User: Here are a GGDEF domain-containing protein from Myxococcia and a 65-residue minibinder. How does the starting design sit on this target?

Target: MFDADDLLDLHPRRKFEQMLVTRCAAGDPFALMLVNLDHFKTVAAQHGANVADLLLFEVTARLRQRLSPRNVIMRCGDSQFAVLVPCLEDIENATQLASSLIERVEASMTVSGIRFRLTASVGISLFPRHGKDWKALLLSADTAAYDARTQGRGRISVSIPTVR

Starting binder: SDEELLRRAMEWAEKEGAEVLRELGITMEEYRAAFERHRERVRAFLRRGYPDGTVFDFVVMNEGQ

Structure prediction before any mutation:
């Protein structure tokens, strides 16, 4: 069973957390997406920290290319990104966007003359559908990302928590 | 030139990035300081052709470092 302190160890930046607090208080709908790069620790160990940094930067660029300037992209862990998309509350539209992000991230990339094909898993939570405060939203998205990673098959994995 | 690339990237943050900075509680002064601390890496990424928005994301991700 997680407590609040364990949830905070799931790597969102403090300022990103403050933004989530503010957005929940404002009440307008939004989507939170946690994008996890599968097996990235192994890739980093095999190719070294400099290559790993360039790969993470390339992933960031691919995410930004699909997203508008108002969408927030933050790194919340060694291989985890958080994306906040205002005004997105429809499950199908959120899933389609997440699938598009995964497709861009998983397309072949060349860094330092080496070709890579990363895989990614995304967990989605929707405010207010999947939680009414930032901790609930983050936990829901993180649980969904974990489920997508462990239950996902093939190259693209997207999961969103089920609510009634 | 490099100086034009750096100027354009900073202008992007001031125009397109301002709302995100406000929401994250990062002042423009704090952003500019972080931009300067990471100037060599910012320059290298801009020379590689990465968009100003990607450079913005990098600086925001590393604002406290």
């Amino acid at each position: 069973m997680f407590d609040a302190d364990d949830l905070l160890d799931l790597h969102p930046r403090r300022k990103f957390e403050q933004m989530l607090v503010t957005r929940c208080a404002a009440g307008d709908p939004f989507a939170l997406m946690l994008v996890n790069l599968d097996h990235f620790k192994t890739v980093a160990a095999q190719h070294g920290a400099n290559v790993a940094d360039l790969l993470l930067f390339e992933v960031t660029a691919r995410l930004r290319q699909r997203l508008s300037p108002r969408n927030v992209i933050m790194r919340c862990g060694d291989s985890q990104f958080a994306v906040l998309v205002p005004c997105l509350e429809d499950i199908e539209n959120a899933t389609q966007l997440a699938s598009s992000l995964i497709e861009r991230v998983e397309a072949s990339m060349t860094v330092s003359g080496i070709r890579f094909r990363l895989t990614a898993s995304v967990g989605i939570s929707l405010f207010p559908r999947h939680g009414k405060d930032w901790k609930a939203l983050l936990l829901s998205a993180d649980t969904a990302a974990y489920d997508a990673r462990t239950q996902g098959r093939g190259r693209i994995s997207v999961s969103i928590p089920t609510v009634r | 030139s490099d100086e034009e690339l750096l100027r354009r990237a900073m202008e992007w943050a001031e125009k397109e990035g301002a709302e995100v900075l406000r929401e994250l509680g990062i002042t423009m002064e704090e952003y500019r300081a972080a931009f300067e601390r990471h100037r060599e890496r910012v320059r290298a990424f801009l020379r590689r052709g990465y968009p100003d928005g990607t450079v913005f994301d990098f600086v925001v991700m590393n604002e406290g470092q």

Advisor: All structures and binding outcomes here are computed predictions, not measurements. From the binder's first helix, Val20 and Leu24 lie against the target's Val72, while Glu19 and Glu23 form salt bridges with its Arg70 and Arg23. Binder residues Phe45, Tyr50, Thr54 and Phe58 gather around Phe57 on a target helix. From the binder's third helix, Asp57 pairs with the target's Arg64, and Met61 rests on its strand residues Ile73, Met74, Arg75 and Phe81.

User: The binder's loop residue Tyr50 touches the target's Phe57 and Ala61 and hydrogen-bonds to its Glu58. Give me a call on Tyr50Phe: keep, cut, or indifferent?

Advisor: Cut; predicted binding worsens sharply, and the start remains the incumbent, the best design so far. The candidate has no reliable pose, but phenylalanine lacks only the hydroxyl, which suggests the hydrogen bond matters.

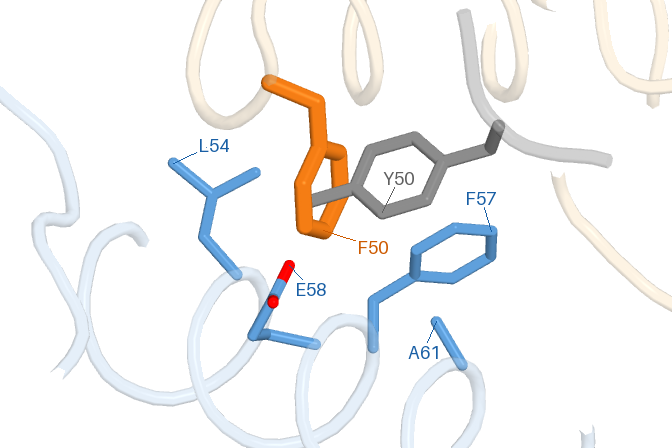
Tyr50Phe overlaid on the earlier pose, with the old side chain gray, the new one orange, and target residues Leu54, Phe57, Glu58 and Ala61 blue. Throughout, dashed lines are the polar contacts of just the one model drawn; the text follows the consensus of the predictions, so the two can differ.

User: Glu63, in the binder's tail, only grazes the target's Lys15. After Glu63Leu, does the binder attach better?

Advisor: Yes, it is predicted to attach far better, and this becomes the incumbent. Leu63 settles against the target's Leu10, and binder Met61 gains contact with target Thr60. Trading a little-used charge for a nonpolar contact probably helps secure the tail.

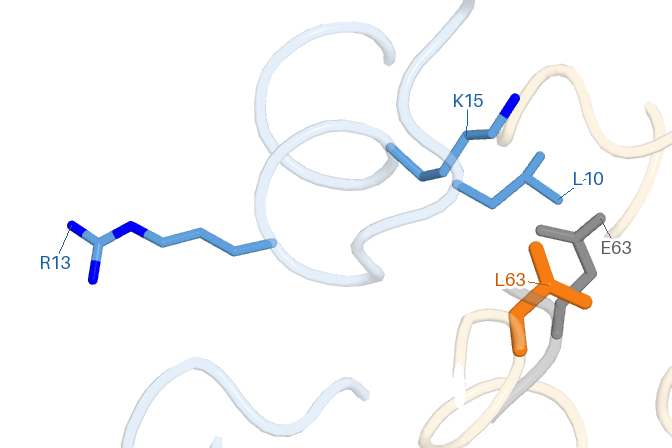
Glu63Leu with target residues Leu10, Arg13 and Lys15.

User: Glu30, in the binder's second helix, brushes the target's Leu10 and Lys15. Choose one label for Glu30Lys: beneficial, detrimental, or neutral.

Advisor: Neutral, by prediction, so Glu30 stays. Lysine only just reaches the target's Leu10, and the position seems too peripheral for its charge to matter.

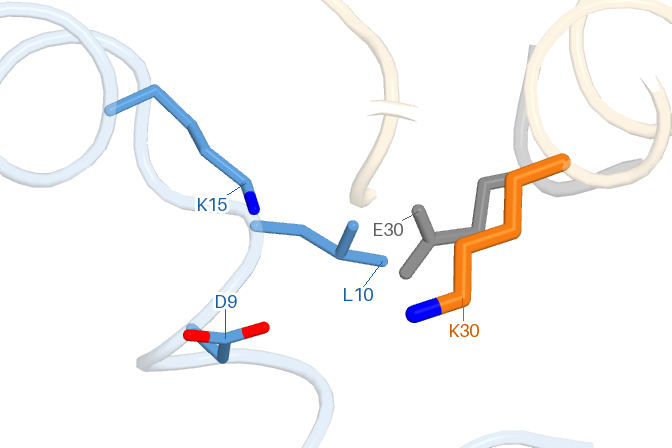
Glu30Lys with target residues Asp9, Leu10 and Lys15.

User: Glu19, in the binder's first helix, has that salt bridge to the target's Arg70. Is Glu19Val a keep, a cut, or indifferent?

Advisor: Keep; modelled binding improves, and Val19 joins Leu63 in the incumbent. Valine lies against the same arginine, and binder Leu24 gains contact with target Phe16. An exposed salt bridge is often worth little, so packing along the arginine's carbon chain may serve better.

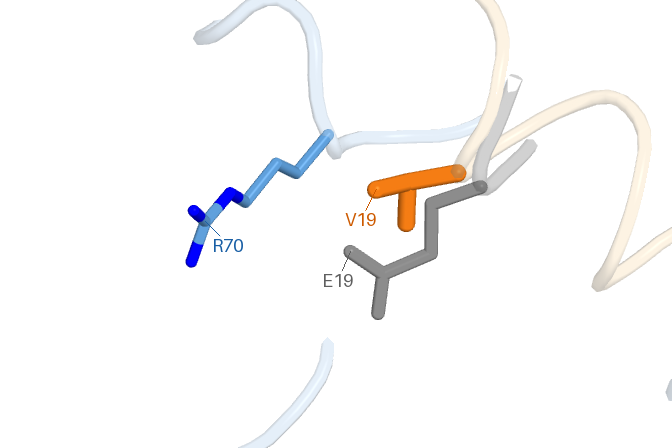
Glu19Val beside the target's Arg70.

User: Asp57, in the binder's third helix, touches the target's Thr60 and pairs with its Arg64. Does Asp57Leu make the binder attach better?

Advisor: No, it is expected to attach far less well, so Asp57 stays. No dependable pose emerges. Leucine cannot balance the arginine's charge, which is a likely cause.

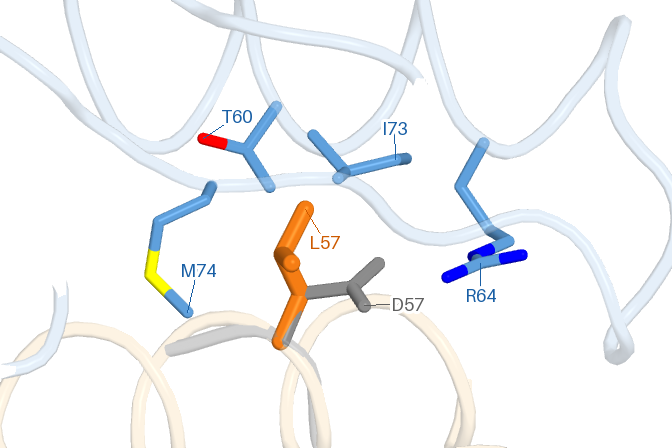
Asp57Leu overlaid on the earlier pose, with target residues Thr60, Arg64, Ile73 and Met74.

User: Gly64, in the binder's tail, skims the target's Leu10 and Pro12. Is Gly64Asp beneficial, detrimental, or neutral?

Advisor: Neutral in the prediction, and the incumbent keeps glycine. Aspartate meets the target's Leu10, His11 and Pro12, but the cost of partly burying a charge may cancel the added contact.

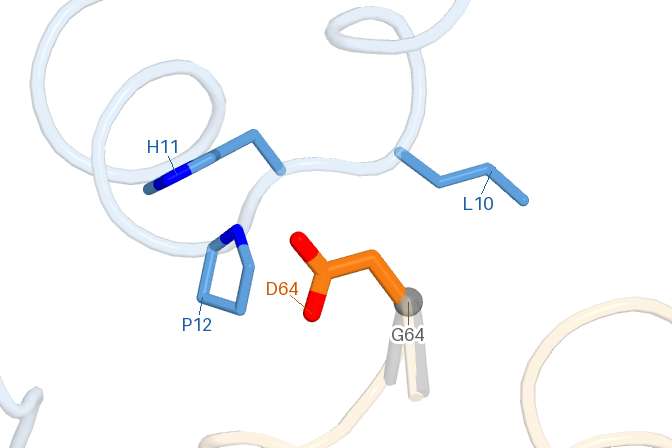
Gly64Asp with target residues Leu10, His11 and Pro12.

User: Val20, in the binder's first helix, nestles against the target's Arg70 and Val72. What is your call on Val20Trp?

Advisor: Cut; computed binding worsens greatly. The candidate cannot be placed with confidence, so contacts offer no explanation, though tryptophan is plausibly too large for the space valine fills.

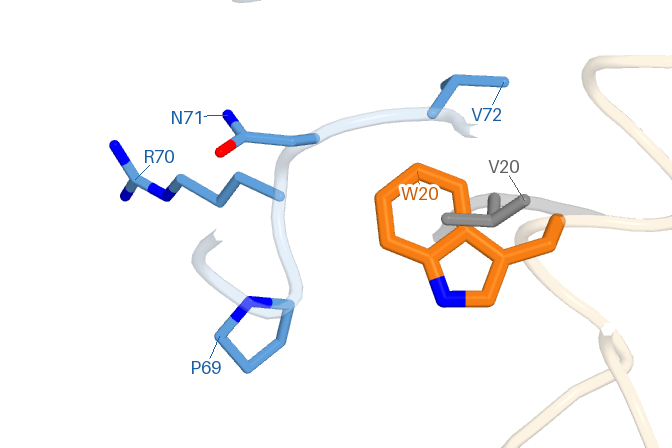
Val20Trp with target residues Pro69, Arg70, Asn71 and Val72.

User: Val20Phe replaces that same valine beside the target's Arg70 and Val72. Does it attach better than the incumbent?

Advisor: No, predicted attachment is much weaker, and Val20 stays. Phenylalanine retains only Val72 of those partners. Binder Trp12 loses target Pro69, and binder Leu24 loses target Phe16 and Val72, although binder Arg41 gains a salt bridge to target Asp53. Both aromatic substitutions fit the idea that bulk here pries the first helix away.

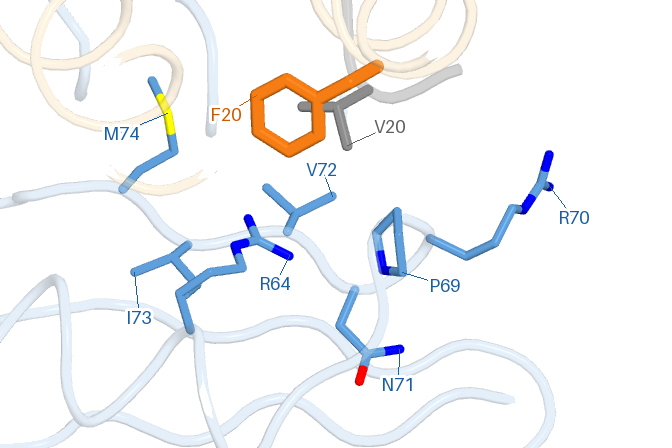
Val20Phe with nearby target residues, including Pro69, Arg70 and Val72.

User: Which label fits Asp57Gly, which removes the binder side chain that meets the target's Thr60 and Arg64?

Advisor: Detrimental, with a large predicted loss, so the incumbent stands. No trustworthy pose results. Like leucine, glycine gives up the salt bridge, the probable common cause, and it may also loosen the helix.

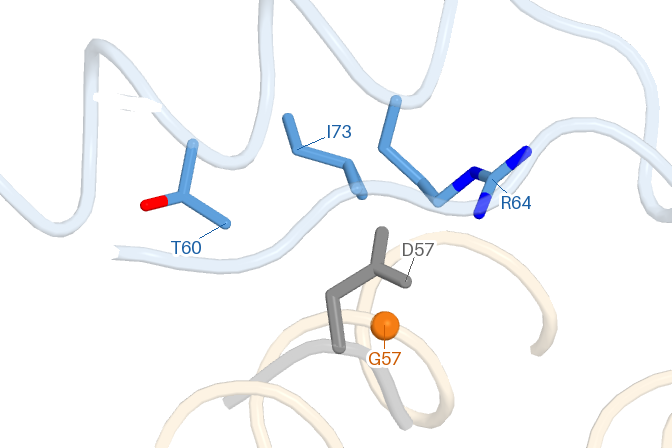
Asp57Gly with target residues Thr60, Arg64 and Ile73.

User: Val60, in the binder's third helix, rests on the target's Met74. Keep, cut, or indifferent for Val60Trp?

Advisor: Indifferent; predicted binding is flat, and Val60 stays. Tryptophan reaches the target's Pro12 and Val72 as well as Met74, but binder Leu24 loses target Phe16, Val72 and Met74. The ring appears to gain its contacts at a neighbor's expense.

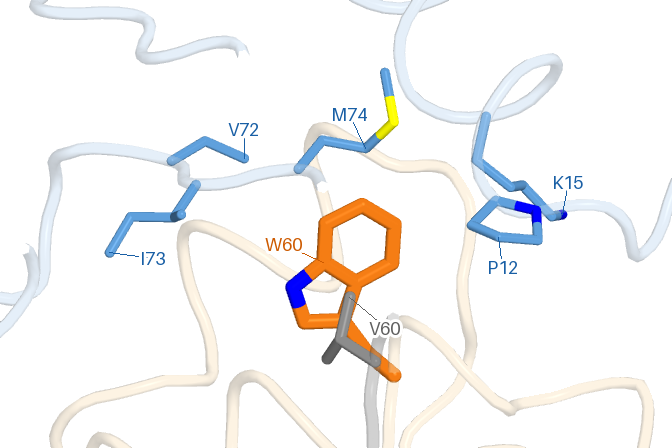
Val60Trp with target residues Pro12, Lys15, Val72, Ile73 and Met74.

User: Leu24, in the binder's first helix, contacts the target's Lys15, Phe16, Met19, Val72 and Met74. Is attachment better after Leu24Tyr?

Advisor: No, it is modelled as far weaker, and leucine is retained. The candidate finds no convincing pose. A large, rigid ring may not fit this mostly nonpolar pocket between the target's helix and strand.

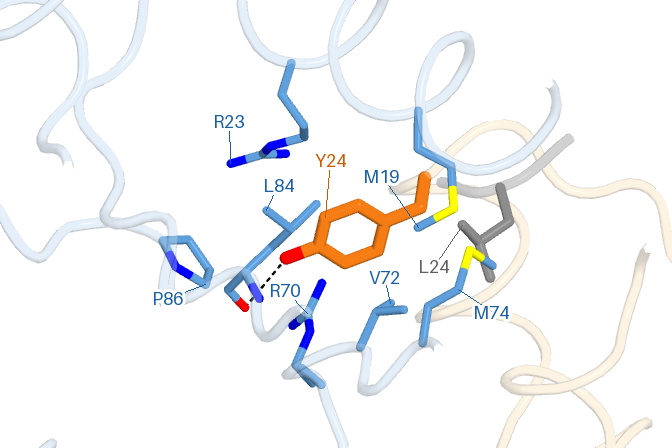
Leu24Tyr with nearby target residues, including Met19, Arg23, Val72 and Met74.

User: Phe45, in the binder's second helix, lies against the target's Leu54 and Phe57. How would you label Phe45Ile?

Advisor: Neutral, as computed, so it is not carried forward. Isoleucine loses the target's Leu54 but still meets its Phe57, suggesting that a nonpolar side chain can serve here without being aromatic.

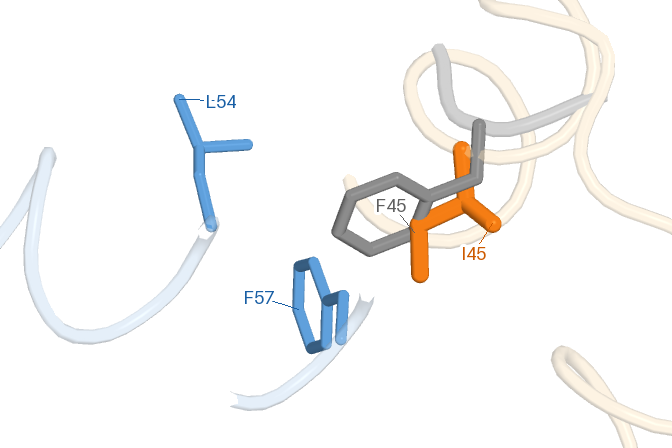
Phe45Ile with target residues Leu54 and Phe57.

User: Back at binder Leu24, amid the target's Lys15, Phe16, Met19, Val72 and Met74, what is the call on Leu24Phe?

Advisor: Cut; predicted binding falls steeply. Phenylalanine touches the same residues, and binder Arg41 gains a salt bridge to target Asp53, so the contacts do not explain the loss. Since tyrosine also fares badly, the ring's size or shape is a likelier problem than the hydroxyl alone.

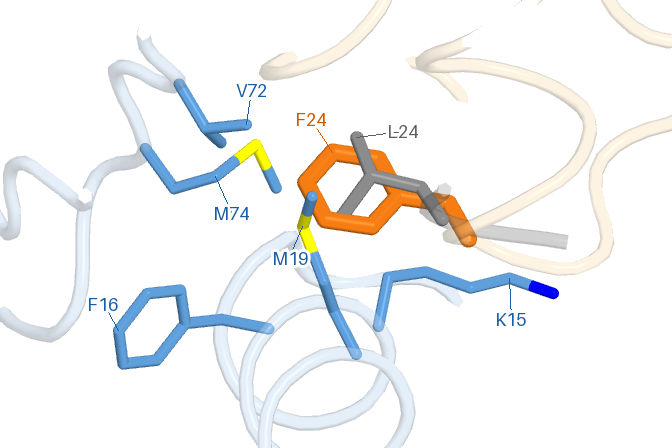
Leu24Phe with target residues Lys15, Phe16, Met19, Val72 and Met74.

User: Thr54, in the binder's third helix, sits on the target's Phe57 and Ala61. Does the binder attach better with Thr54Ala?

Advisor: Yes, it is predicted to attach better, and Ala54 enters the incumbent. Alanine keeps both partners. Binder Tyr50 now also packs against target Glu58, while binder Phe45 and Val60 lose target Leu54 and Met74, respectively. Alanine favors helices, and its small size may let this region seat more comfortably.

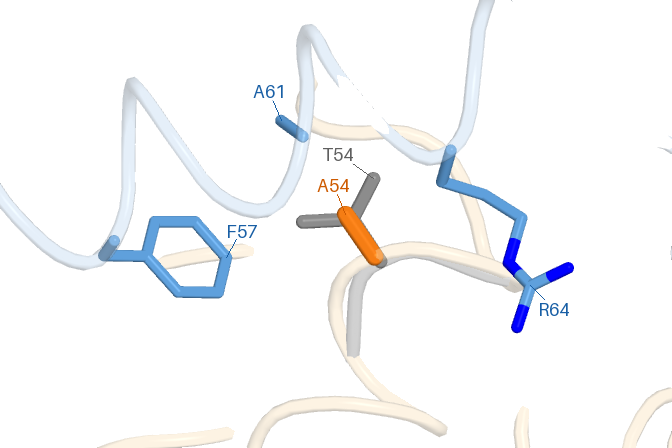
Thr54Ala with target residues Phe57, Ala61 and Arg64.

User: Gln65, at the tip of the binder's tail, touches the target's Asp9. Choose a label for Gln65Lys: beneficial, detrimental, or neutral.

Advisor: Neutral is the prediction, so Gln65 stays. Lysine still touches that aspartate without forming a salt bridge, and binder Val19 loses contact with target Arg70. A chain end may be too mobile to profit from the opposite charge.

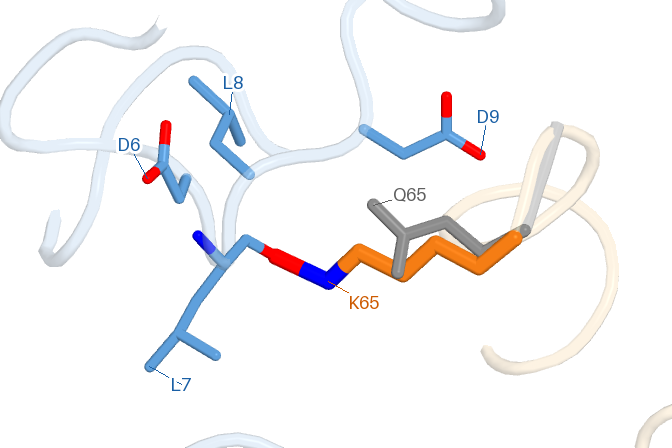
Gln65Lys with target residues Asp6, Leu7, Leu8 and Asp9.

User: In this incumbent, binder Asp57 contacts the target's Thr60 and Ile73 and pairs with its Arg64. With Ala54 present, is Asp57Leu a keep, a cut, or indifferent?

Advisor: Cut; expected binding again drops heavily, with no reliable pose. The need for a partner to that arginine seems to persist despite the nearby substitution.

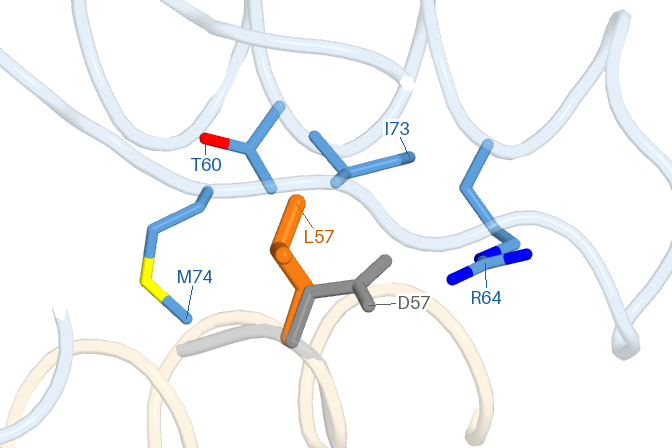
Asp57Leu overlaid on the earlier pose, beside target residues Thr60, Arg64, Ile73 and Met74.

User: Which design ranks highest overall?

Advisor: The one carrying Glu19Val, Thr54Ala and Glu63Leu. It is predicted to bind far better than the start, with a confidently modelled interface.

Its sequence: SDEELLRRAMEWAEKEGAVVLRELGITMEEYRAAFERHRERVRAFLRRGYPDGAVFDFVVMNLGQ

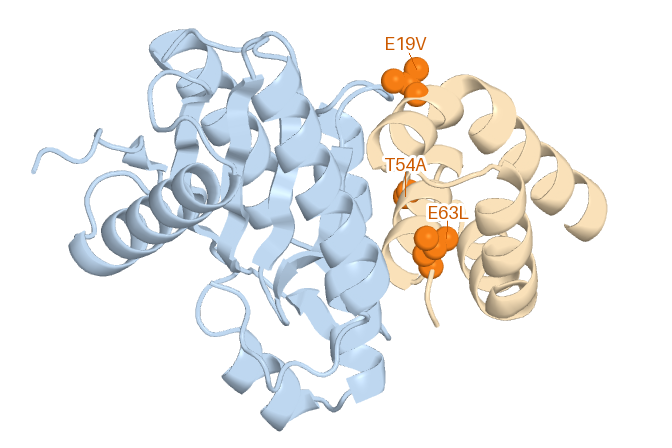
The whole final complex, with the target pale blue, the binder pale orange, and side chains that differ from the start as orange spheres.

User: What does this target want from a binder?

Advisor: The predictions favor compact aliphatic side chains on the binder's first helix: Val19 against target Arg70, Val20 against target Arg70 and Val72, and Leu24 in the pocket around target Phe16, Met19 and Met74. Around the target's Phe57, they favor a small residue at binder position 54 and accept phenylalanine or isoleucine at 45. Binder Glu23, Phe58 and Met61 also line the interface, though no candidate tests them.

Leucine is strongly preferred to glutamate at binder position 63. In the final model it lies against the target's His11 and Lys15 rather than Leu10, while the tail's backbone hydrogen-bonds to target Asp9, so the benefit may not depend on one partner.

The predictions also favor preserving two polar links, binder Tyr50 to target Glu58 and binder Asp57 to target Arg64. They argue against aromatic rings at binder positions 20 and 24, and show no clear gain from extra bulk at 60 or from the charge changes tried at 30, 64 and 65.